Antibody recognition of a glucose-subfamily PTS IIA component

The glucose-subfamily IIA component of the phosphotransferase system (PTS) from Bacillota presents a chemically mixed surface. At the site considered here, nonpolar side chains lie among carboxylates, histidines and exposed backbone groups. A binder has to cover the nonpolar parts while replacing the water it strips from their polar neighbours.

Target sequence: MFGFGKKEKEIYAPVDGELIQINQVNDPVFSTKAMGEGFAIDPSNGKIFSPIKGTVTSIFPTKHAIGLVDKDGLEVLIHIGIDTVELAGEGFELLVAEGAKVKPSTPLVKVDLDYLAEKGKEATTMIVFPNLKEKKLSIHPGVVEAAATIGTLE

Starting antibody Fv: VH: QVQLVQSGAEVKKPGASVKVSCRASGYTPPYSLDSWVRQAPGQGLEWMGWINPYSGETDYSQKLQGRVTMTTDTSTNTVYMELRTLQSDDTAVYYCARLEYSESRLRKSHYMDVWGQGTTVTVSS VL: DVVMTQSPLSLPVTLGQPASISCRSSQSRNSKRGNNLLNWFQQGPGQSPRRLIYKLSKRDSGVPDRFSGSGSGTDFTLKISRVEAEDVGVYYCMQVIEGKGTFGGGTKVEIK

The predicted pose of the binder on its target:
């Protein structure tokens, strides 16, 4: 019987919205899992929180992607929107710096959803685990709220 | 740039298996996806599946699920496609193809598509 | 099971004239999520395929600007603004749905 040991890691919703499976993302790089296993949220607002307890390891200069690591070395990439690197940082306001310790209640970035829509960008936010190896991600699609538990890694 | 070199042509009897290799040479970016596509004589392209050449994660066509296995050997930059329980309608040219992409941390996404030369597999009694 | 239907199956064109190829997906609950997952491939006689268009409308590296892709929903179009002799071959659309690819049946472009 699984599901009750210290081996499971909880994953949290980084933003309010509709959680979907990664293979439903409108970008083949994510939907084919070329960037790793993960999930996505179609956000209902623009405040993005950390999906894990950990440390910020990288922030792209264009502010649309943030790398995290947890205490066990689990790598997490948050990619905000589709083709949003093309916005060159416009529409994003960083709330953390590289090296910051974060938890599910920690806001990372504010995203101007109206601006993304004006520029024709989908705001779908992907959470991927580039080096997940043998661990299995279990997530539950549907409407979610930031900081709520939405799945586990075992 | 990356080049994909496939193993040579094979002749097989019905019921046998074939394992086709696809070796990448040149730079291998961290985000790649290899596809296997086959083409029967005089027919169109048929997608067989994907494999992430780094992680080994796979996804197969529903038609071939249970008969196909794709694997990767990162030490040699080689992916393999094995098709089991061959029948005459598995006679085809088998292609590997790699989607390579990068996203500039400063500016833009870039995408590339590279194909192997194809491997003819003939299944006849 | 997704089916991609291309039309026409054969397209004889006059050199220098435009060409247009249609592709329709059988996905009955069409989603906006499918638009960026449409590709076009070209296969010349005796050659490996090559991708022309990815993410609905983006040209791959080295693809001439006479090629353009468009569409939405279940209906997609590849256009060649002025056909050149090197454009002969078979053209395939391919859609990715839930991580799985499906090719269309192909359209053979040939010079009259």
């Amino acid at each position: 019987m699984f599901g009750f040991g210290k081996k499971e890691k909880e994953i949290y919703a980084p933003v309010d919205g509709e959680l979907i499976q990664i293979n439903q993302v409108n970008d083949p790089v994510f939907s084919t899992k070329a960037m790793g296993e993960g999930f996505a949220i179609d956000p209902s607002n623009g405040k993005i929180f950390s999906p894990i307890k950990g440390t910020v390891t990288s922030i792209f200069p264009t502010k649309h992607a943030i790398g995290l690591v947890d205490k066990d070395g689990l790598e997490v990439l948050i990619h905000i929107g589709i083709d949003t690197v093309e916005l060159a940082g416009e529409g994003f306001e960083l709330l953390v710096a590289e090296g910051a310790k974060v938890k599910p209640s920690t806001p990372l970035v504010k995203v101007d959803l109206d601006y993304l829509a004006e520029k024709g960008k989908e705001a779908t936010t992907m959470i991927v685990f580039p080096n997940l190896k043998e661990k299995k991600l279990s997530i539950h699609p549907g409407v979610v709220e930031a900081a709520a538990t939405i799945g586990t890694l075992e | 740039q990356v080049q994909l070199v496939q193993s040579g042509a094979e002749v097989k009897k019905p019921g046998a298996s074939v394992k086709v290799s696809c070796r990448a040479s040149g730079y291998t970016p961290p985000y790649s996806l290899d596809s296997w596509v086959r083409q029967a004589p005089g027919q169109g392209l048929e997608w067989m599946g994907w494999i992430n050449p780094y992680s080994g994660e796979t996804d197969y066509s529903q038609k071939l699920q249970g008969r196909v296995t794709m694997t990767t050997d990162t030490s040699t930059n080689t992916v393999y496609m094995e098709l089991r329980t061959l029948q005459s309608d598995d006679t085809a040219v088998y292609y590997c193809a790699r989607l390579e992409y990068s996203e500039s941390r400063l500016r833009k996404s870039h995408y590339m598509d590279v194909w192997g030369q194809g491997t003819t597999v003939t299944v006849s009694s | 099971d997704v089916v991609m239907t291309q039309s026409p199956l054969s397209l004889p064109v006059t050199l220098g004239q435009p060409a247009s190829i249609s592709c329709r997906s059988s996905q009955s609950r069409n989603s906006k999520r499918g638009n960026n997952l449409l590709n076009w491939f070209q296969q010349g006689p005796g050659q490996s395929p090559r991708r022309l268009i990815y993410k609905l409308s983006k040209r791959d590296s080295g693809v001439p600007d006479r090629f353009s892709g468009s569409g939405s929903g279940t209906d997609f179009t590849l256009k060649i603004s002025r056909v050149e002799a090197e454009d002969v071959g078979v053209y395939y659309c391919m859609q990715v749905i839930e991580g799985k690819g499906t090719f269309g049946g192909g359209t053979k472009v040939e010079i009259k």

Residues are numbered sequentially along each chain, not by an antibody convention, and binder residues are marked VH or VL. All structures and binding outcomes were computed, and none was measured.

In the starting model, VH lay against target Val29, Thr32 and Met35 and reached His64 and His79. VL met the stretch from Asn26 to Pro28 and paired basic side chains with Asp27, Asp42, Asp83 and Glu86. This design was the first baseline, and each candidate was built from, and compared with, the best design so far.

1. The substitutions VH Y101K and VL E98D were together predicted to be damaging. VH Tyr101, in CDR-H3, had packed against target Val29 and Met35, while VL Glu98, in CDR-L3, had only grazed Asn23 and Gln24. The candidate could not be placed reliably on the target, so its contacts were unknown. Exchanging an aromatic ring for a charged chain beside two nonpolar residues was a plausible cause, but the substitutions were not separated. Neither was kept.

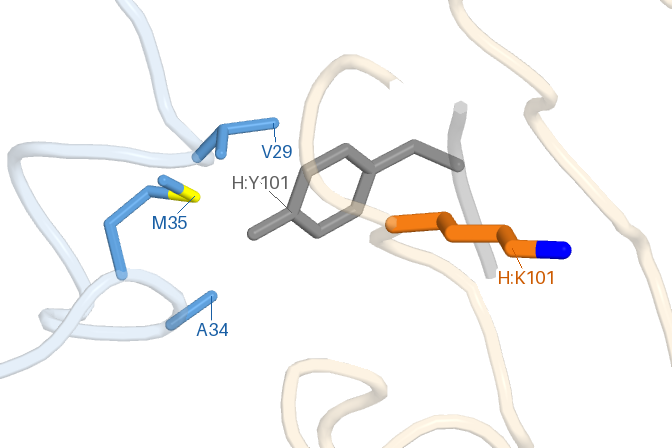
VH Y101K beside target Val29, Ala34 and Met35, with the old side chain in gray, the new one in orange and target residues in blue. In every panel, a dashed line is a polar contact in that particular model; some don't hold up in repeat predictions, and the text doesn't count them.

2. With VL G99S alone, predicted binding was much weaker. This CDR-L3 glycine had made only glancing contact with target Asn23, Ser31 and Thr32, yet serine left the model without a dependable binding mode. Glycine takes up little room and allows backbone angles that other residues resist, and either property may have mattered here. The baseline stood.

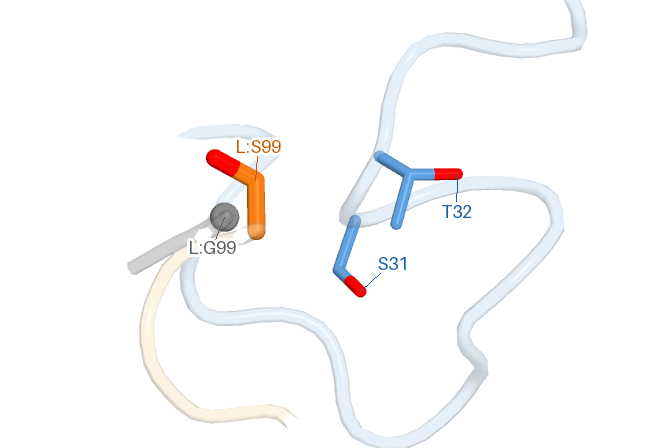
VL G99S with target Ser31 and Thr32.

3. The candidate carrying VH Y31L came out far behind in the prediction. VH Tyr31, in CDR-H1, had rested on target Met35, and with leucine no trustworthy complex emerged. Methionine packs well against aromatic faces, which a shorter, branched side chain cannot reproduce. The result suggested that hydrophobicity alone was not enough, and tyrosine was retained.

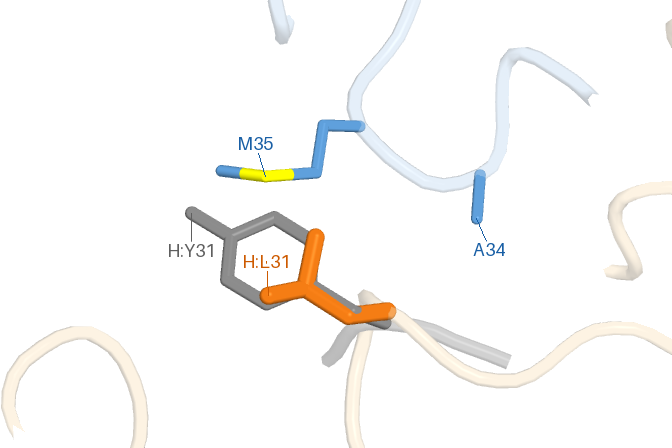
VH Y31L with target Ala34 and Met35.

4. Combining VH Y31F with VL K55G was expected to hurt severely. Phenylalanine preserved the ring that had faced target Met35 but lacked the hydroxyl. Glycine removed a CDR-L2 lysine that had formed salt bridges with target Asp27 and Asp83 and packed on Pro28. The model's placement of this candidate was too uncertain to interpret. Losing the lysine was chemically the more drastic change, but a need for the tyrosine hydroxyl could not be excluded. Both were discarded.

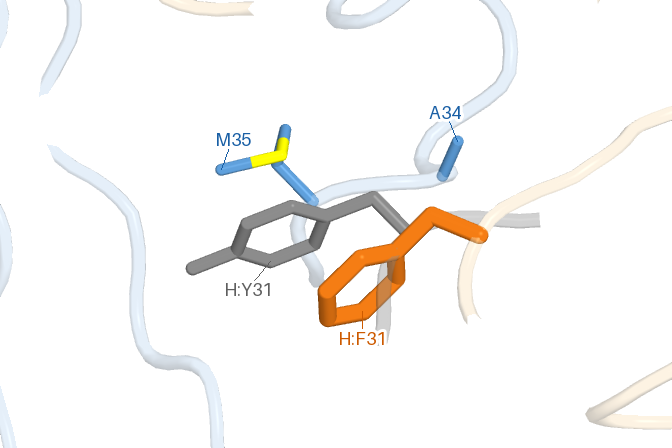
VH Y31F with target Ala34 and Met35.

5. The pair VL N35D and VL K58R was predicted to be advantageous. In CDR-L1, VL Asn35 had scarcely reached target Asn26, whereas the aspartate hydrogen-bonded to it through its own backbone. In CDR-L2, arginine kept the lysine's salt bridges with target Asp83 and Glu86, although it also approached the like charge of Lys121. Elsewhere, VL Glu98 gained a hydrogen bond to target Gln24, and VL Lys55 lost its packing on Pro28. A better-seated CDR-L1 or the broader reach of a guanidinium group could have explained the gain. Both substitutions entered the baseline.

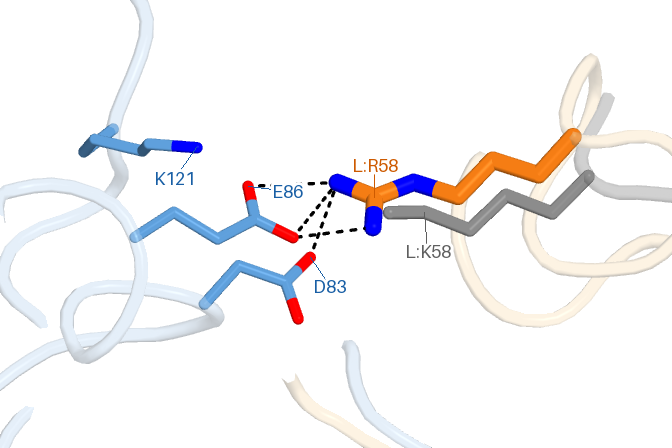
VL K58R with target Asp83, Glu86 and Lys121.

6. VH Y54K, in CDR-H2, came out ahead in the prediction. Neither tyrosine nor lysine held a persistent contact with the target, so the contacts did not explain the result. A longer-range attraction to the acidic surface was one possibility. The lysine was carried forward.

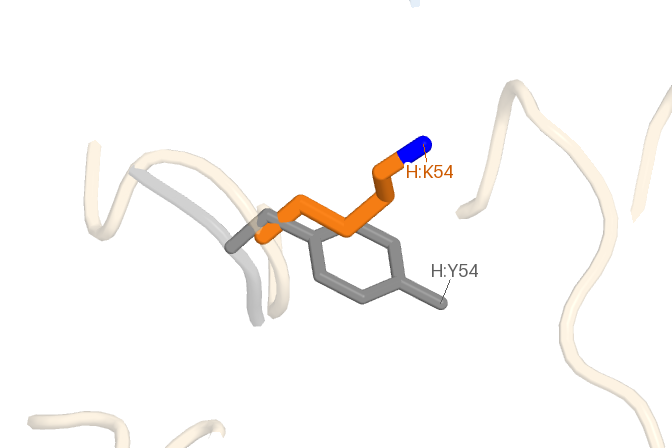
VH Y54K, with no target residue close enough to be drawn.

7. Predicted binding was far weaker with VH E103T and VH S109R, both in CDR-H3. VH Glu103 had hydrogen-bonded to target His64 and His79 and packed on Val85. Threonine, shorter and uncharged, held none of these contacts. VH Ser109 had lightly brushed target Asp83 and Val85, and arginine found no stable partner there. The candidate also lost the salt bridge from VH Glu57 to target Lys33, along with the packing of VH Tyr101 on Met35 and VH Arg107 on Ala88. Releasing the histidines probably contributed, though the arginine may have shared the blame. The baseline was unchanged.

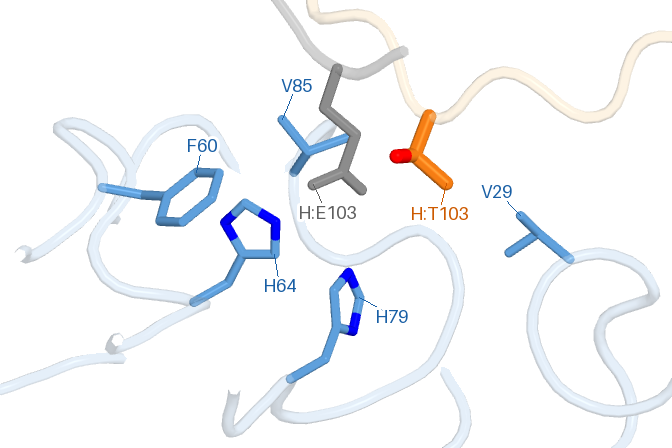
VH E103T with target Val29, Phe60, His64, His79 and Val85.

8. VH Y111R with VL V96M was predicted to be strongly damaging. In CDR-H3, tyrosine packing on target Val29 gave way to arginine salt bridges with Asp27 and Asp83. In CDR-L3, VL Val96 had skimmed target Ser31 and Thr32, and methionine skimmed only Thr32. Meanwhile VL Asn36 lost its packing on target Asn26 and its hydrogen bond to that residue's backbone. The new ion pairs apparently did not repay these losses, and the candidate was set aside.

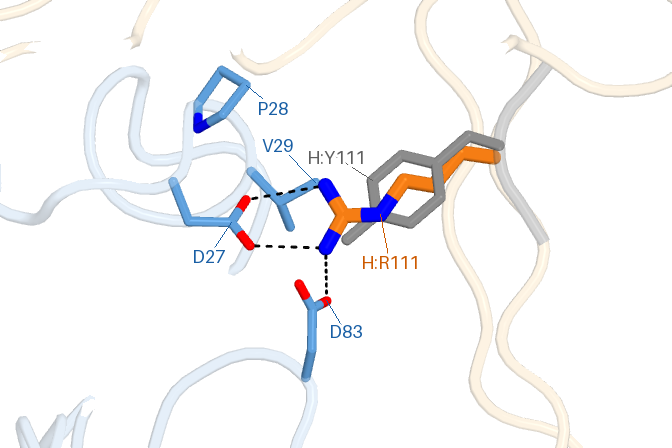
VH Y111R with target Asp27, Pro28, Val29 and Asp83.

9. Paired with VL N36G, VH Y111R came out behind in the prediction. The arginine again exchanged packing on target Val29 for salt bridges with Asp27 and Asp83. Glycine in CDR-L1 kept the hydrogen bond from its own backbone to target Asn26, but gave up the asparagine side chain's hydrogen bond and packing. VL Val96 gained packing on target Pro28. The contacts did not explain why the setback was smaller than for the preceding candidate. Neither substitution was adopted.

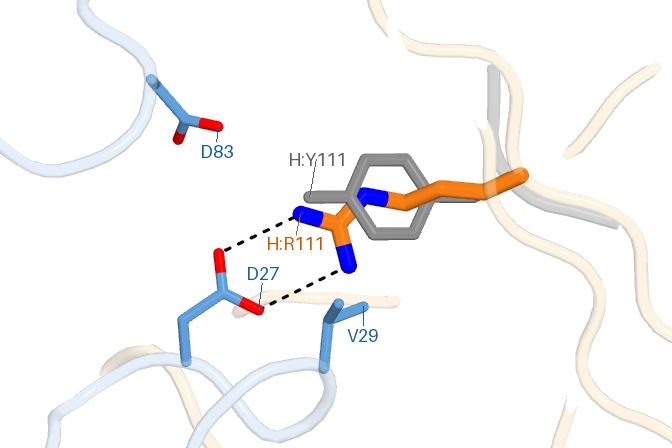
VH Y111R with target Asp27, Val29 and Asp83.

10. VH S32G and VH R107G were together predicted to be tolerated, with essentially no change in binding. At VH position 32, in CDR-H1, serine and glycine alike lay at the margin of target Ala34. In CDR-H3, VH Arg107 had packed on target Ala88, whereas glycine made faint contact with Thr62, Val85 and Glu86. VH Asn52 gained a hydrogen bond to the backbone of target Lys33. These modest changes may have cancelled, and the baseline stayed in place.

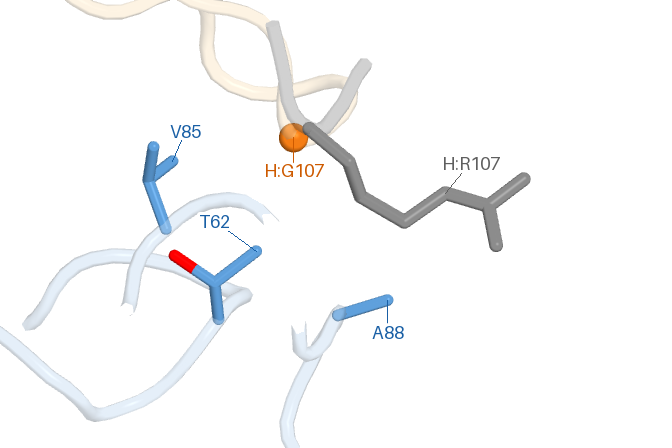
VH R107G with target Thr62, Val85 and Ala88.

11. VH R107G combined with VL K32R was expected to help. The glycine again traded target Ala88 for light contact with Thr62, Val85 and Glu86. In CDR-L1, VL Lys32 had hydrogen-bonded to target Asn26 through its own backbone. Arginine instead packed on Gln24, hydrogen-bonded to its backbone and formed a salt bridge with Asp42, as suits a group with several donors. VH Asn52 again reached the backbone of target Lys33, and VH Glu103 gained packing on His64. Because R107G had been part of a neutral pair, K32R seemed the likelier contributor, but it was not tested alone. Both joined the baseline.

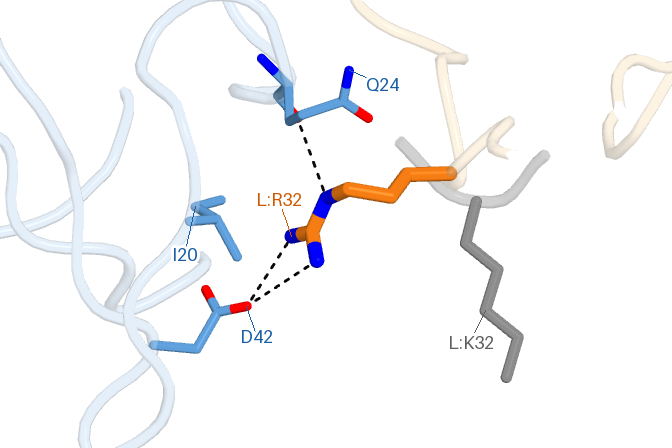
VL K32R with target Ile20, Gln24 and Asp42, the old binder laid onto the new pose.

12. On its own, VH Y111R made predicted binding much weaker. Salt bridges with target Asp27 and Asp83 once more replaced packing on Val29. VL Lys55 gained packing on target Asp27, but VL Arg32 lost its hydrogen bond to the Gln24 backbone and VL Asn36 lost its hydrogen bonding with Asn26. Here the harm could be assigned to the arginine. It probably left Val29 poorly covered and unsettled CDR-L1, while courting carboxylates that VL Lys55 already served. Tyrosine remained.

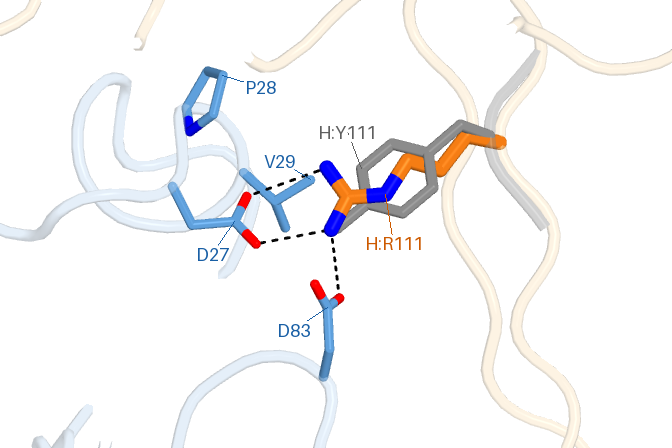
VH Y111R with target Asp27, Pro28, Val29 and Asp83.

13. The combination of VH W50Q and VL R58S was expected to hurt. VH Trp50, in CDR-H2, had packed on target Thr32, which glutamine hardly reached. Serine gave up the salt bridges with target Asp83 and Glu86, and also the unfavorable approach to Lys121. The binder shifted on the target: VH Tyr111 moved from Val29 to Pro28 and Thr32, VH Glu103 moved from Val85 to Phe60, and VH Arg105 left Pro61. Either lost anchor could have allowed the slip, and both original side chains were kept.

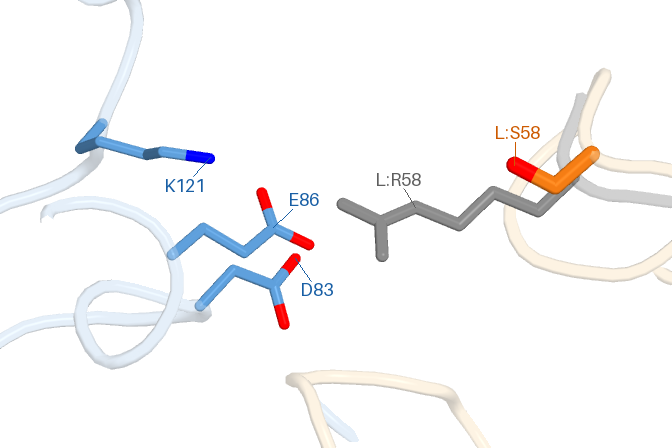
VL R58S with target Asp83, Glu86 and Lys121.

14. With VH S109I and VL R32W, predicted binding was about the same. Isoleucine packed on target Asp83, Val85 and Glu86, which serine had merely brushed. Tryptophan made no lasting contact, forfeiting the arginine's interactions with target Gln24 and Asp42. VH Glu103 gained packing on target Phe60, and VL Val96 on Pro28. Added packing may have offset the lost polar contacts, but neither effect was isolated. The baseline was retained.

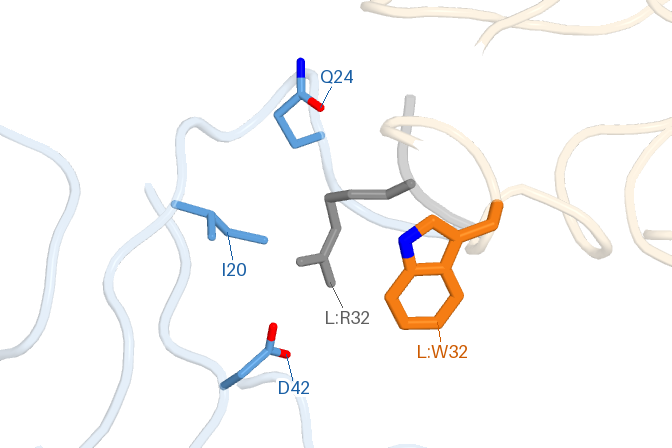
VL R32W with target Ile20, Gln24 and Asp42.

The best design overall was candidate 11, which carried VH Y54K and R107G with VL K32R, N35D and K58R. Its interface was modelled with confidence, and its predicted binding was far stronger than that of the starting Fv.

Final design: VH: QVQLVQSGAEVKKPGASVKVSCRASGYTPPYSLDSWVRQAPGQGLEWMGWINPKSGETDYSQKLQGRVTMTTDTSTNTVYMELRTLQSDDTAVYYCARLEYSESRLGKSHYMDVWGQGTTVTVSS VL: DVVMTQSPLSLPVTLGQPASISCRSSQSRNSRRGDNLLNWFQQGPGQSPRRLIYKLSRRDSGVPDRFSGSGSGTDFTLKISRVEAEDVGVYYCMQVIEGKGTFGGGTKVEIK

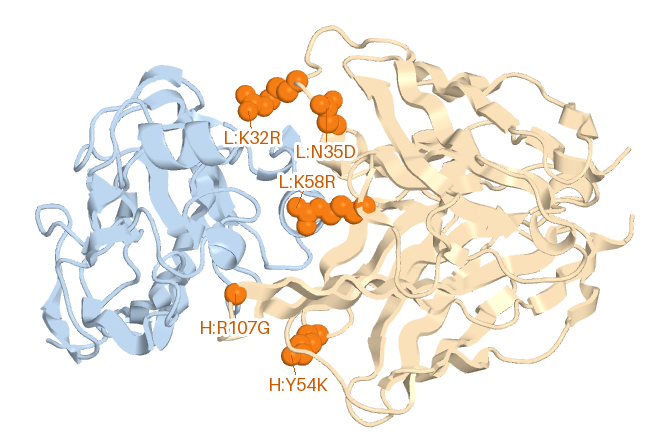
The final complex, with the target in pale blue, the binder in pale orange and side chains that differ from the start as orange spheres.

The predictions favored aromatic cover for the target's nonpolar patch: VH Tyr31, Tyr101 and Tyr111 over Met35 and Val29, with VH Trp50 on Thr32. Around it they favored matched polar groups: VH Glu103 at target His64 and His79, VL Asp35 and Asn36 along Asn26, and long basic side chains at VL 32, 55 and 58 facing Asp42, Asp27, Asp83 and Glu86. Most of these preferences rested on paired substitutions, and VL Arg32 could be replaced in one such pair without predicted loss. Single substitutions gave firmer guidance, favoring lysine at VH 54 and arguing against leucine at VH 31, serine in place of VL Gly99 and arginine at VH 111. Despite the many acidic residues at this site, the predictions discouraged adding positive charge at the expense of aromatic packing.